The target was 50S ribosomal protein L23 from Mycoplasma.

Target sequence: MEITSVILKPKITEKVQAMKTLPNPKLSFYVNLKASKHQVAIAFESMFGVKPKYVNIINEKPSKARYSNRSRYNYTKASKVAYITVSGEDFSNLNKQAEEAAKE

Starting minibinder sequence: SLLENTRINYREMKRSHRYFVRRGADKRLLRKFKRLIRKFRPFLREVERLAARGELDERTFERHRFYMLYIVIILVDLD

Computed backbone of the complex, before any changes:
Amino acid sequence: MEITSVILKPKITEKVQAMKTLPNPKLSFYVNLKASKHQVAIAFESMFGVKPKYVNIINEKPSKARYSNRSRYNYTKASKVAYITVSGEDFSNLNKQAEEAAKE
Amino acid sequence: SLLENTRINYREMKRSHRYFVRRGADKRLLRKFKRLIRKFRPFLREVERLAARGELDERTFERHRFYMLYIVIILVDLD
Repeated sequence: MEITSVILKPKITEKVQAMKTLPNPKLSFYVNLKASKHQVAIAFESMFGVKPKYVNIINEKPSKARYSNRSRYNYTKASKVAYITVSGEDFSNLNKQAEEAAKE
Repeated sequence: SLLENTRINYREMKRSHRYFVRRGADKRLLRKFKRLIRKFRPFLREVERLAARGELDERTFERHRFYMLYIVIILVDLD
């Protein structure tokens, strides 16, 4: 699996668990359904230059969705989410990268 | 596709910003998030132009990945 096909997009949600600032913050991404946590760790380090402390994978199951047009039951897509834990020092470095990109 | 993901990200960022405004999140962090959204919009326009010409390249994919990182970092700070 190509590294560029492992991490797909950020998980942007209004219902974030109330995670106060922790020594080791967690970053959340949607990842390829076939990606292992080892592949996610490698891709993250390759893309962003920091090694995760820990990667946790959650498989979100399809759920029923109602549509009135064609089918009574369309299931939402299955998705896989990776929670990538980084040290506070690495989080600070990533934050610096984010601010540099914001200047451009 | 990159274009579709970029459009989704922009829409979701605006929705998330409105949510945190309603919750009374820290104003300094909200300004930082708004600045990121404002920079993301021209990037989305660039992705649209390149996609229409069939000219999407690895540099554009790389910029998108760094934007993904920036979004996640700000969301951690806001909560």

Every structure and binding outcome here was computed, and none was measured in an experiment.

The first variant made the edit I73F in the binder's third helix, where isoleucine lay against target F91, L94 and N95. It scored below the start, which remained the running best. No reliable pose emerged, so a poor fit of the larger ring against this target helix was only a plausible explanation.

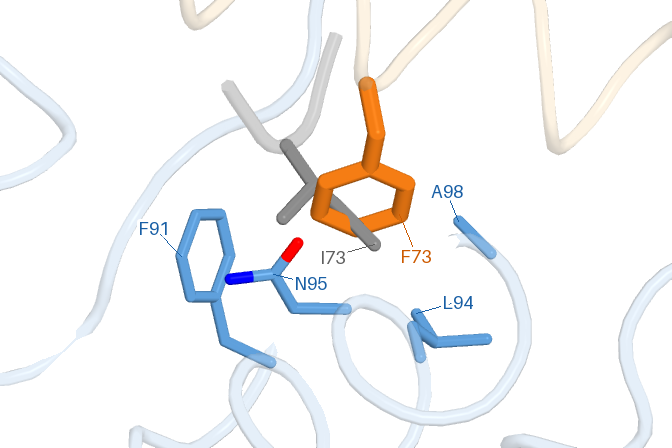
I73F near target F91, L94 and N95, with the old side chain in gray, the new one in orange and target residues in blue. Throughout, dashed lines are the polar contacts of just the one model drawn; the discussion ignores those that don't recur across predictions.

F66K, also in helix 3, replaced a ring that touched target F48. Predicted affinity was essentially unchanged, and the edit was not kept. The lysine rested on target A101 instead, suggesting that the aromatic contact was dispensable.

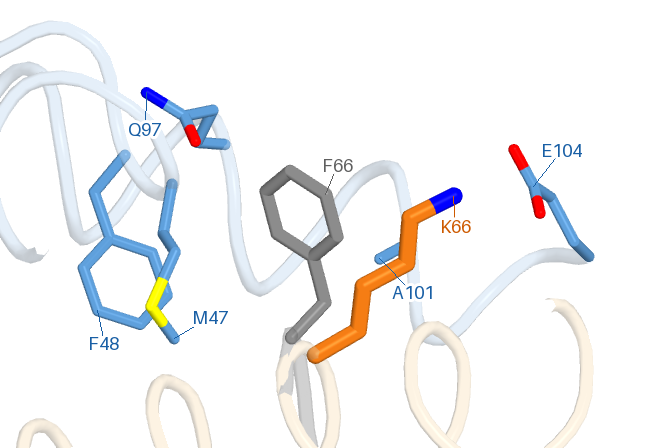
F66K with target F48, A101 and E104.

K39R changed a helix 2 lysine that hydrogen-bonded to the backbone of target A102. The predicted effect was neutral, so the start stayed in place. Arginine preserved the bond and also touched target K103; either long, positive side chain seemed adequate here.

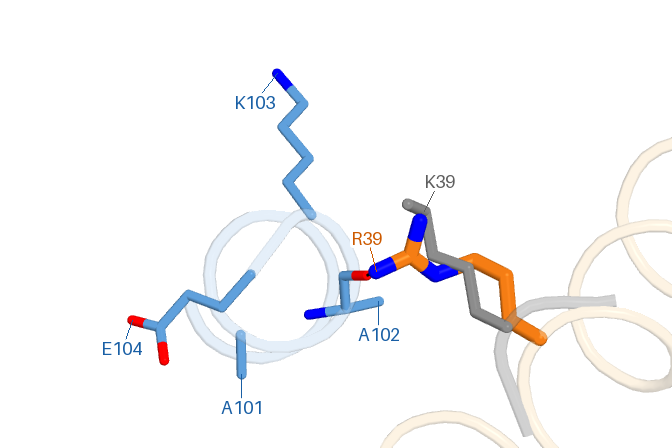
K39R beside target A102 and K103.

K32Q altered another helix 2 lysine, which formed a hydrogen bond with target N95 and a salt bridge with target E99. The variant scored about level with the start and was set aside. Glutamine merely leaned on E99. Elsewhere, binder D77 picked up a hydrogen bond to N95 and binder I73 reached target L27, while binder Y19 lost its bond to the backbone of target E14. The gains and losses may have cancelled.

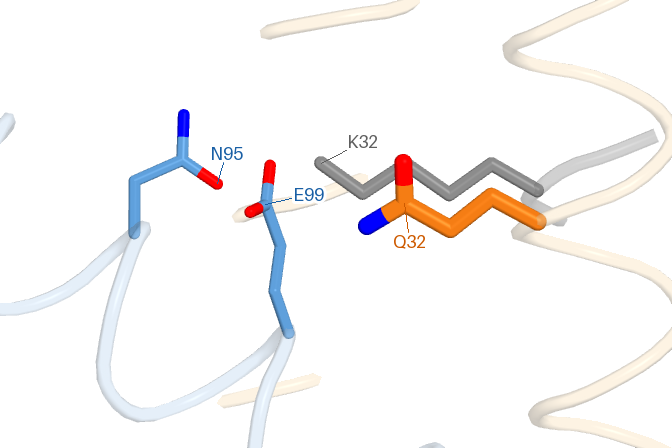
K32Q with target N95 and E99.

M13V, in helix 1, replaced a methionine that only grazed target I12. It was predicted to destabilize the complex and was dropped. There was no dependable pose to explain the loss, although a short, beta-branched valine may have supported the binder's own helix less well.

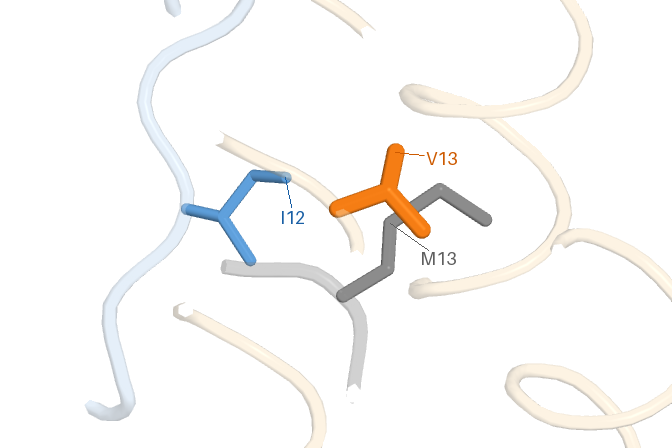
M13V near target I12.

Y70Q exchanged a helix 3 tyrosine that sat on target A98. The edit was expected to enhance affinity, and this variant became the running best. Glutamine touched both A98 and A102 of the target, while binder N5 gained contact with target K9 and binder M68 with target F29. A slimmer, flexible side chain probably settled more easily against this alanine-rich helix face.

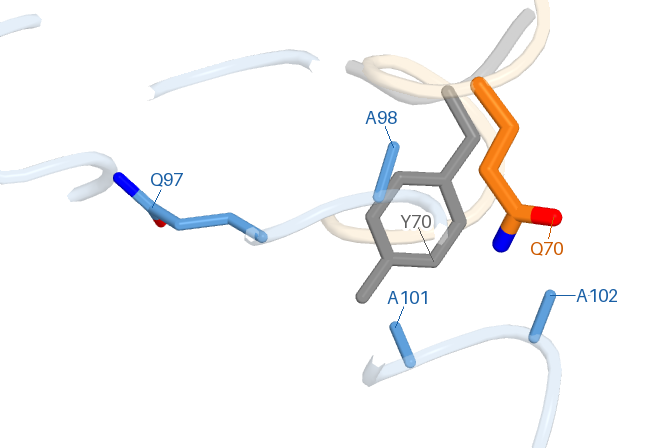
Y70Q facing target A98 and A102.

L75F, made on the Y70Q design, enlarged a helix 3 leucine in contact with target I12. Predicted affinity was far lower, and leucine stayed. The ring still met I12, but binder N9 lost contact with target P10, suggesting that the extra bulk disturbed the neighboring packing.

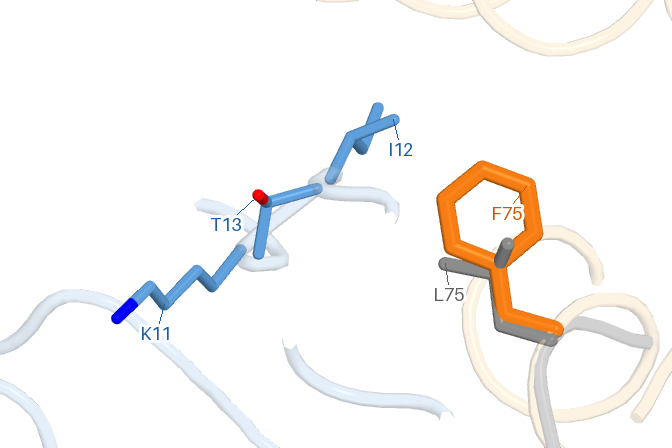
L75F alongside target K11, I12 and T13.

R65K swapped a helix 3 arginine that rested against target M47. The predicted effect was positive, making Y70Q+R65K the running best. Lysine kept that contact, hydrogen-bonded to the M47 backbone and also reached target F48. Since the charge was unchanged, the benefit likely came from how the narrower tip fitted at the end of this target helix.

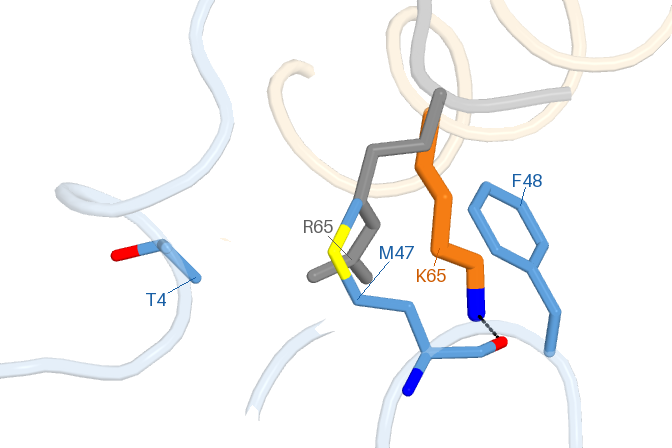
R65K with target M47 and F48.

N5L put a hydrophobic residue in helix 1, where asparagine touched target K9. It scored below the running best and was discarded. Leucine still touched K9, and binder E12 gained a salt bridge to that lysine, but binder N9 parted from target P10 and binder L69 from target Q97. Those losses may have outweighed the new charge pair.

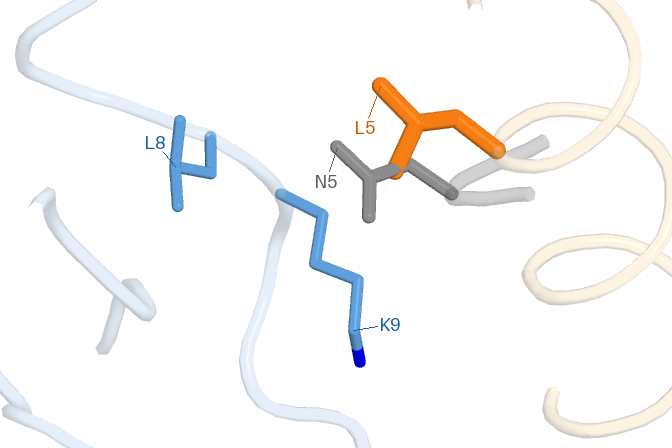
N5L next to target L8 and K9.

K39R was tried again, now on Y70Q+R65K, where the lysine still bonded to the backbone of target A102. Predicted affinity hardly moved, and lysine was retained. This time arginine touched A102 without the hydrogen bond, which suggested that the bond contributed little.

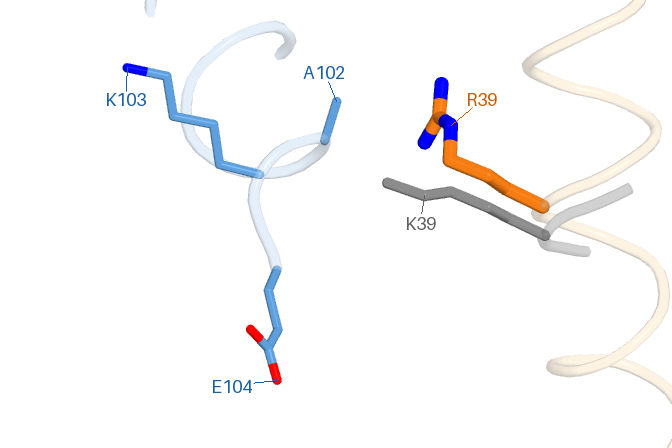
K39R near target A102, K103 and E104.

V76I lengthened a helix 3 valine that lay against target F91. The variant scored on a par with the running best and was not adopted. Isoleucine held on to F91 and added target M19, so the site apparently had room for another carbon without rewarding it.

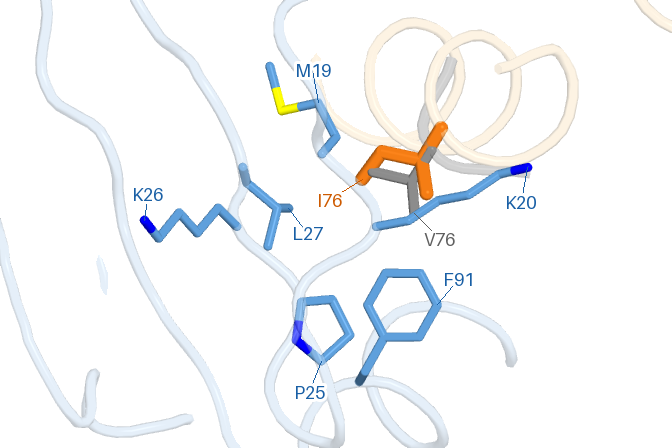
V76I with target M19 and F91.

L75W returned to the binder leucine that touched target I12. It was predicted to destabilize the complex severely and was rejected. The binder could not be placed with confidence, but taken with L75F, the result suggested that this site beside the target loop had too little room for an aromatic ring.

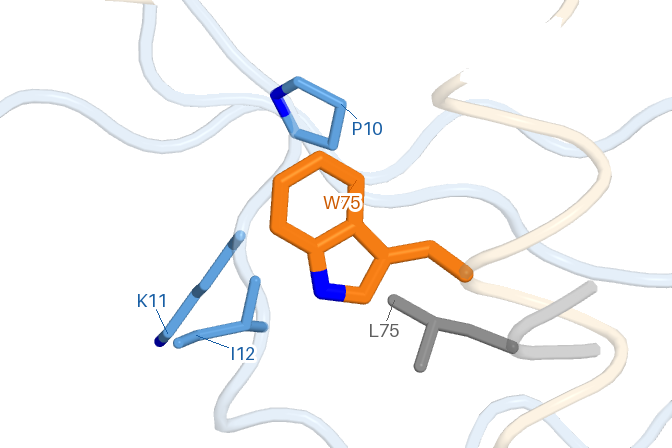
L75W beside target P10, K11 and I12.

M68F replaced a helix 3 methionine nestled among target K9, P10 and F29. The edit was expected to reduce affinity sharply, so methionine remained. No trustworthy pose was available to inspect; a rigid ring may have been unable to follow a space that suited the flexible chain.

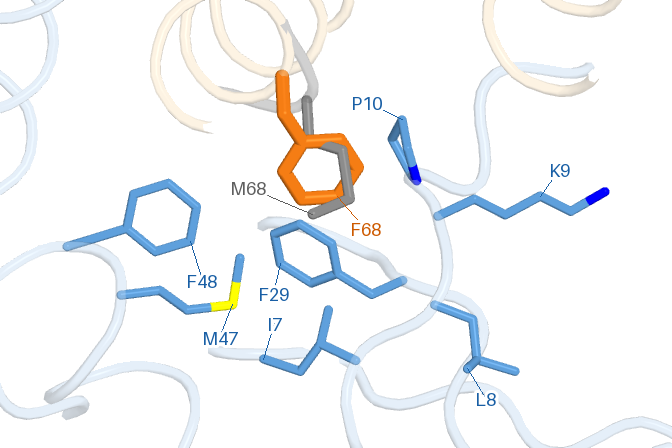
M68F among target K9, P10 and F29.

V72Q introduced an amide in helix 3, where valine contacted target P10, L27 and F29. It scored far below the running best and was not carried forward. Glutamine kept those neighbors, touched target S28 and hydrogen-bonded to the backbone of target K11 and S28, while binder L69 lost target Q97. The new bonds probably failed to repay the cost of burying a longer, polar group in a hydrophobic patch.

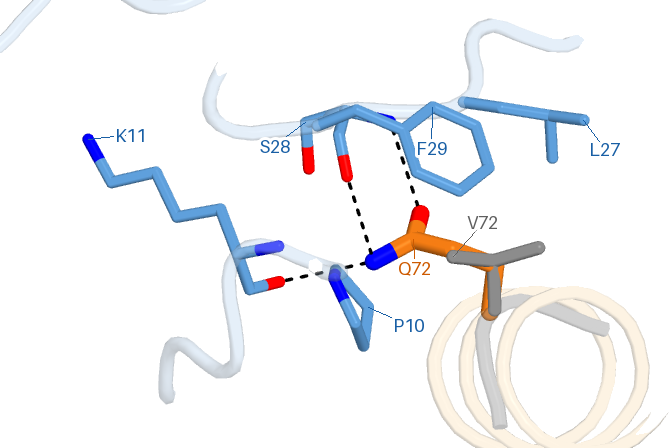
V72Q with target P10, K11, L27, S28 and F29.

F66K was repeated on Y70Q+R65K, in which the phenylalanine lay on target A101. Predicted affinity was higher, and Y70Q+R65K+F66K became the running best. Lysine stayed on A101 and formed a salt bridge with target E104, although binder V72 lost contact with target P10. The same edit had been neutral on the start, so the intervening edits may have positioned it to use the nearby negative charge.

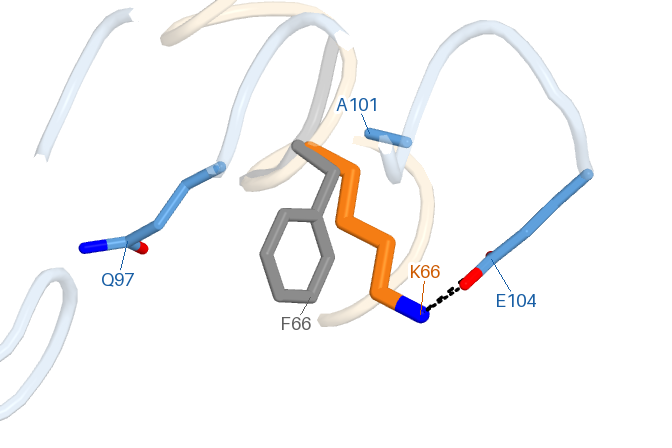
F66K facing target A101 and E104.

I71F, made on that new running best, changed a helix 3 isoleucine that touched target P10 and I12. It was predicted to stabilize the complex and was kept. The ring contacted P10 alone, and the binder shifted: the backbone of its S1 hydrogen-bonded to target E2, T4 and S5, while its N5, E12 and R15 lost their packing against target K9, I12 and E14, respectively. The gain may have owed more to this repositioning than to the ring's own contact.

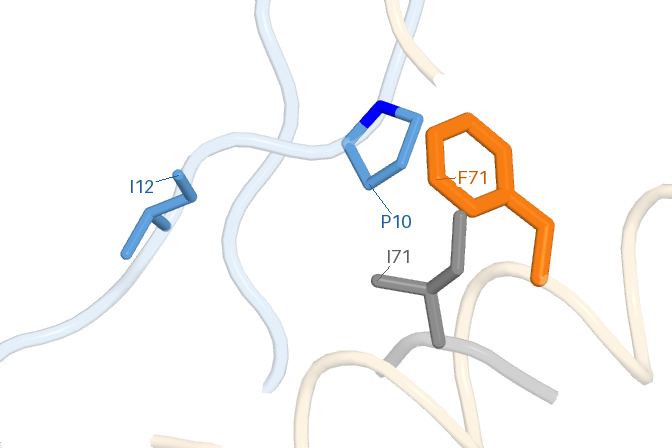
I71F with target P10 and I12.

The best design overall was Y70Q+R65K+F66K+I71F, which scored far above the start and had a confidently predicted interface.

Final sequence: SLLENTRINYREMKRSHRYFVRRGADKRLLRKFKRLIRKFRPFLREVERLAARGELDERTFERHKKYMLQFVIILVDLD

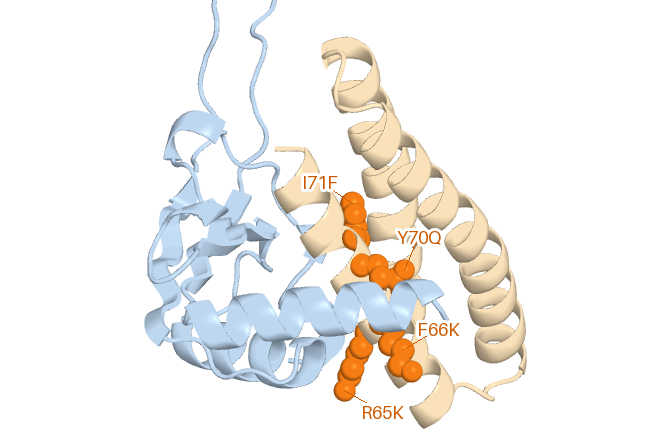
The whole final complex, with the target in pale blue, the binder in pale orange and side chains that differ from the start as orange spheres.

The predictions favored a binder whose third helix presented closely fitted hydrophobic side chains. In the final pose, binder V72 met target P10, L27, F29 and F48, binder L69 and I73 lay against the target helix around L94 and A98, and binder F71 and L75 covered target P10. Valine was preferred to glutamine at binder position 72, and binder M68, I73 and L75 were each preferred to the aromatic replacements tried. Position 71 was the only place where adding a ring raised predicted affinity, and that came with a changed pose.

Around this core, the predictions favored slender polar side chains on the binder: glutamine at 70 against the target's alanines, lysine at 65 near the backbone of target S46 and M47, and, with those in place, lysine at 66 by target A101, though its salt bridge to E104 was absent from the final pose. Binder positions 32, 39 and 76 tolerated the modest swaps tried. The changes to avoid, by these predictions, were aromatic bulk at 68, 73 and 75, a buried amide at 72, and N5L or M13V in helix 1.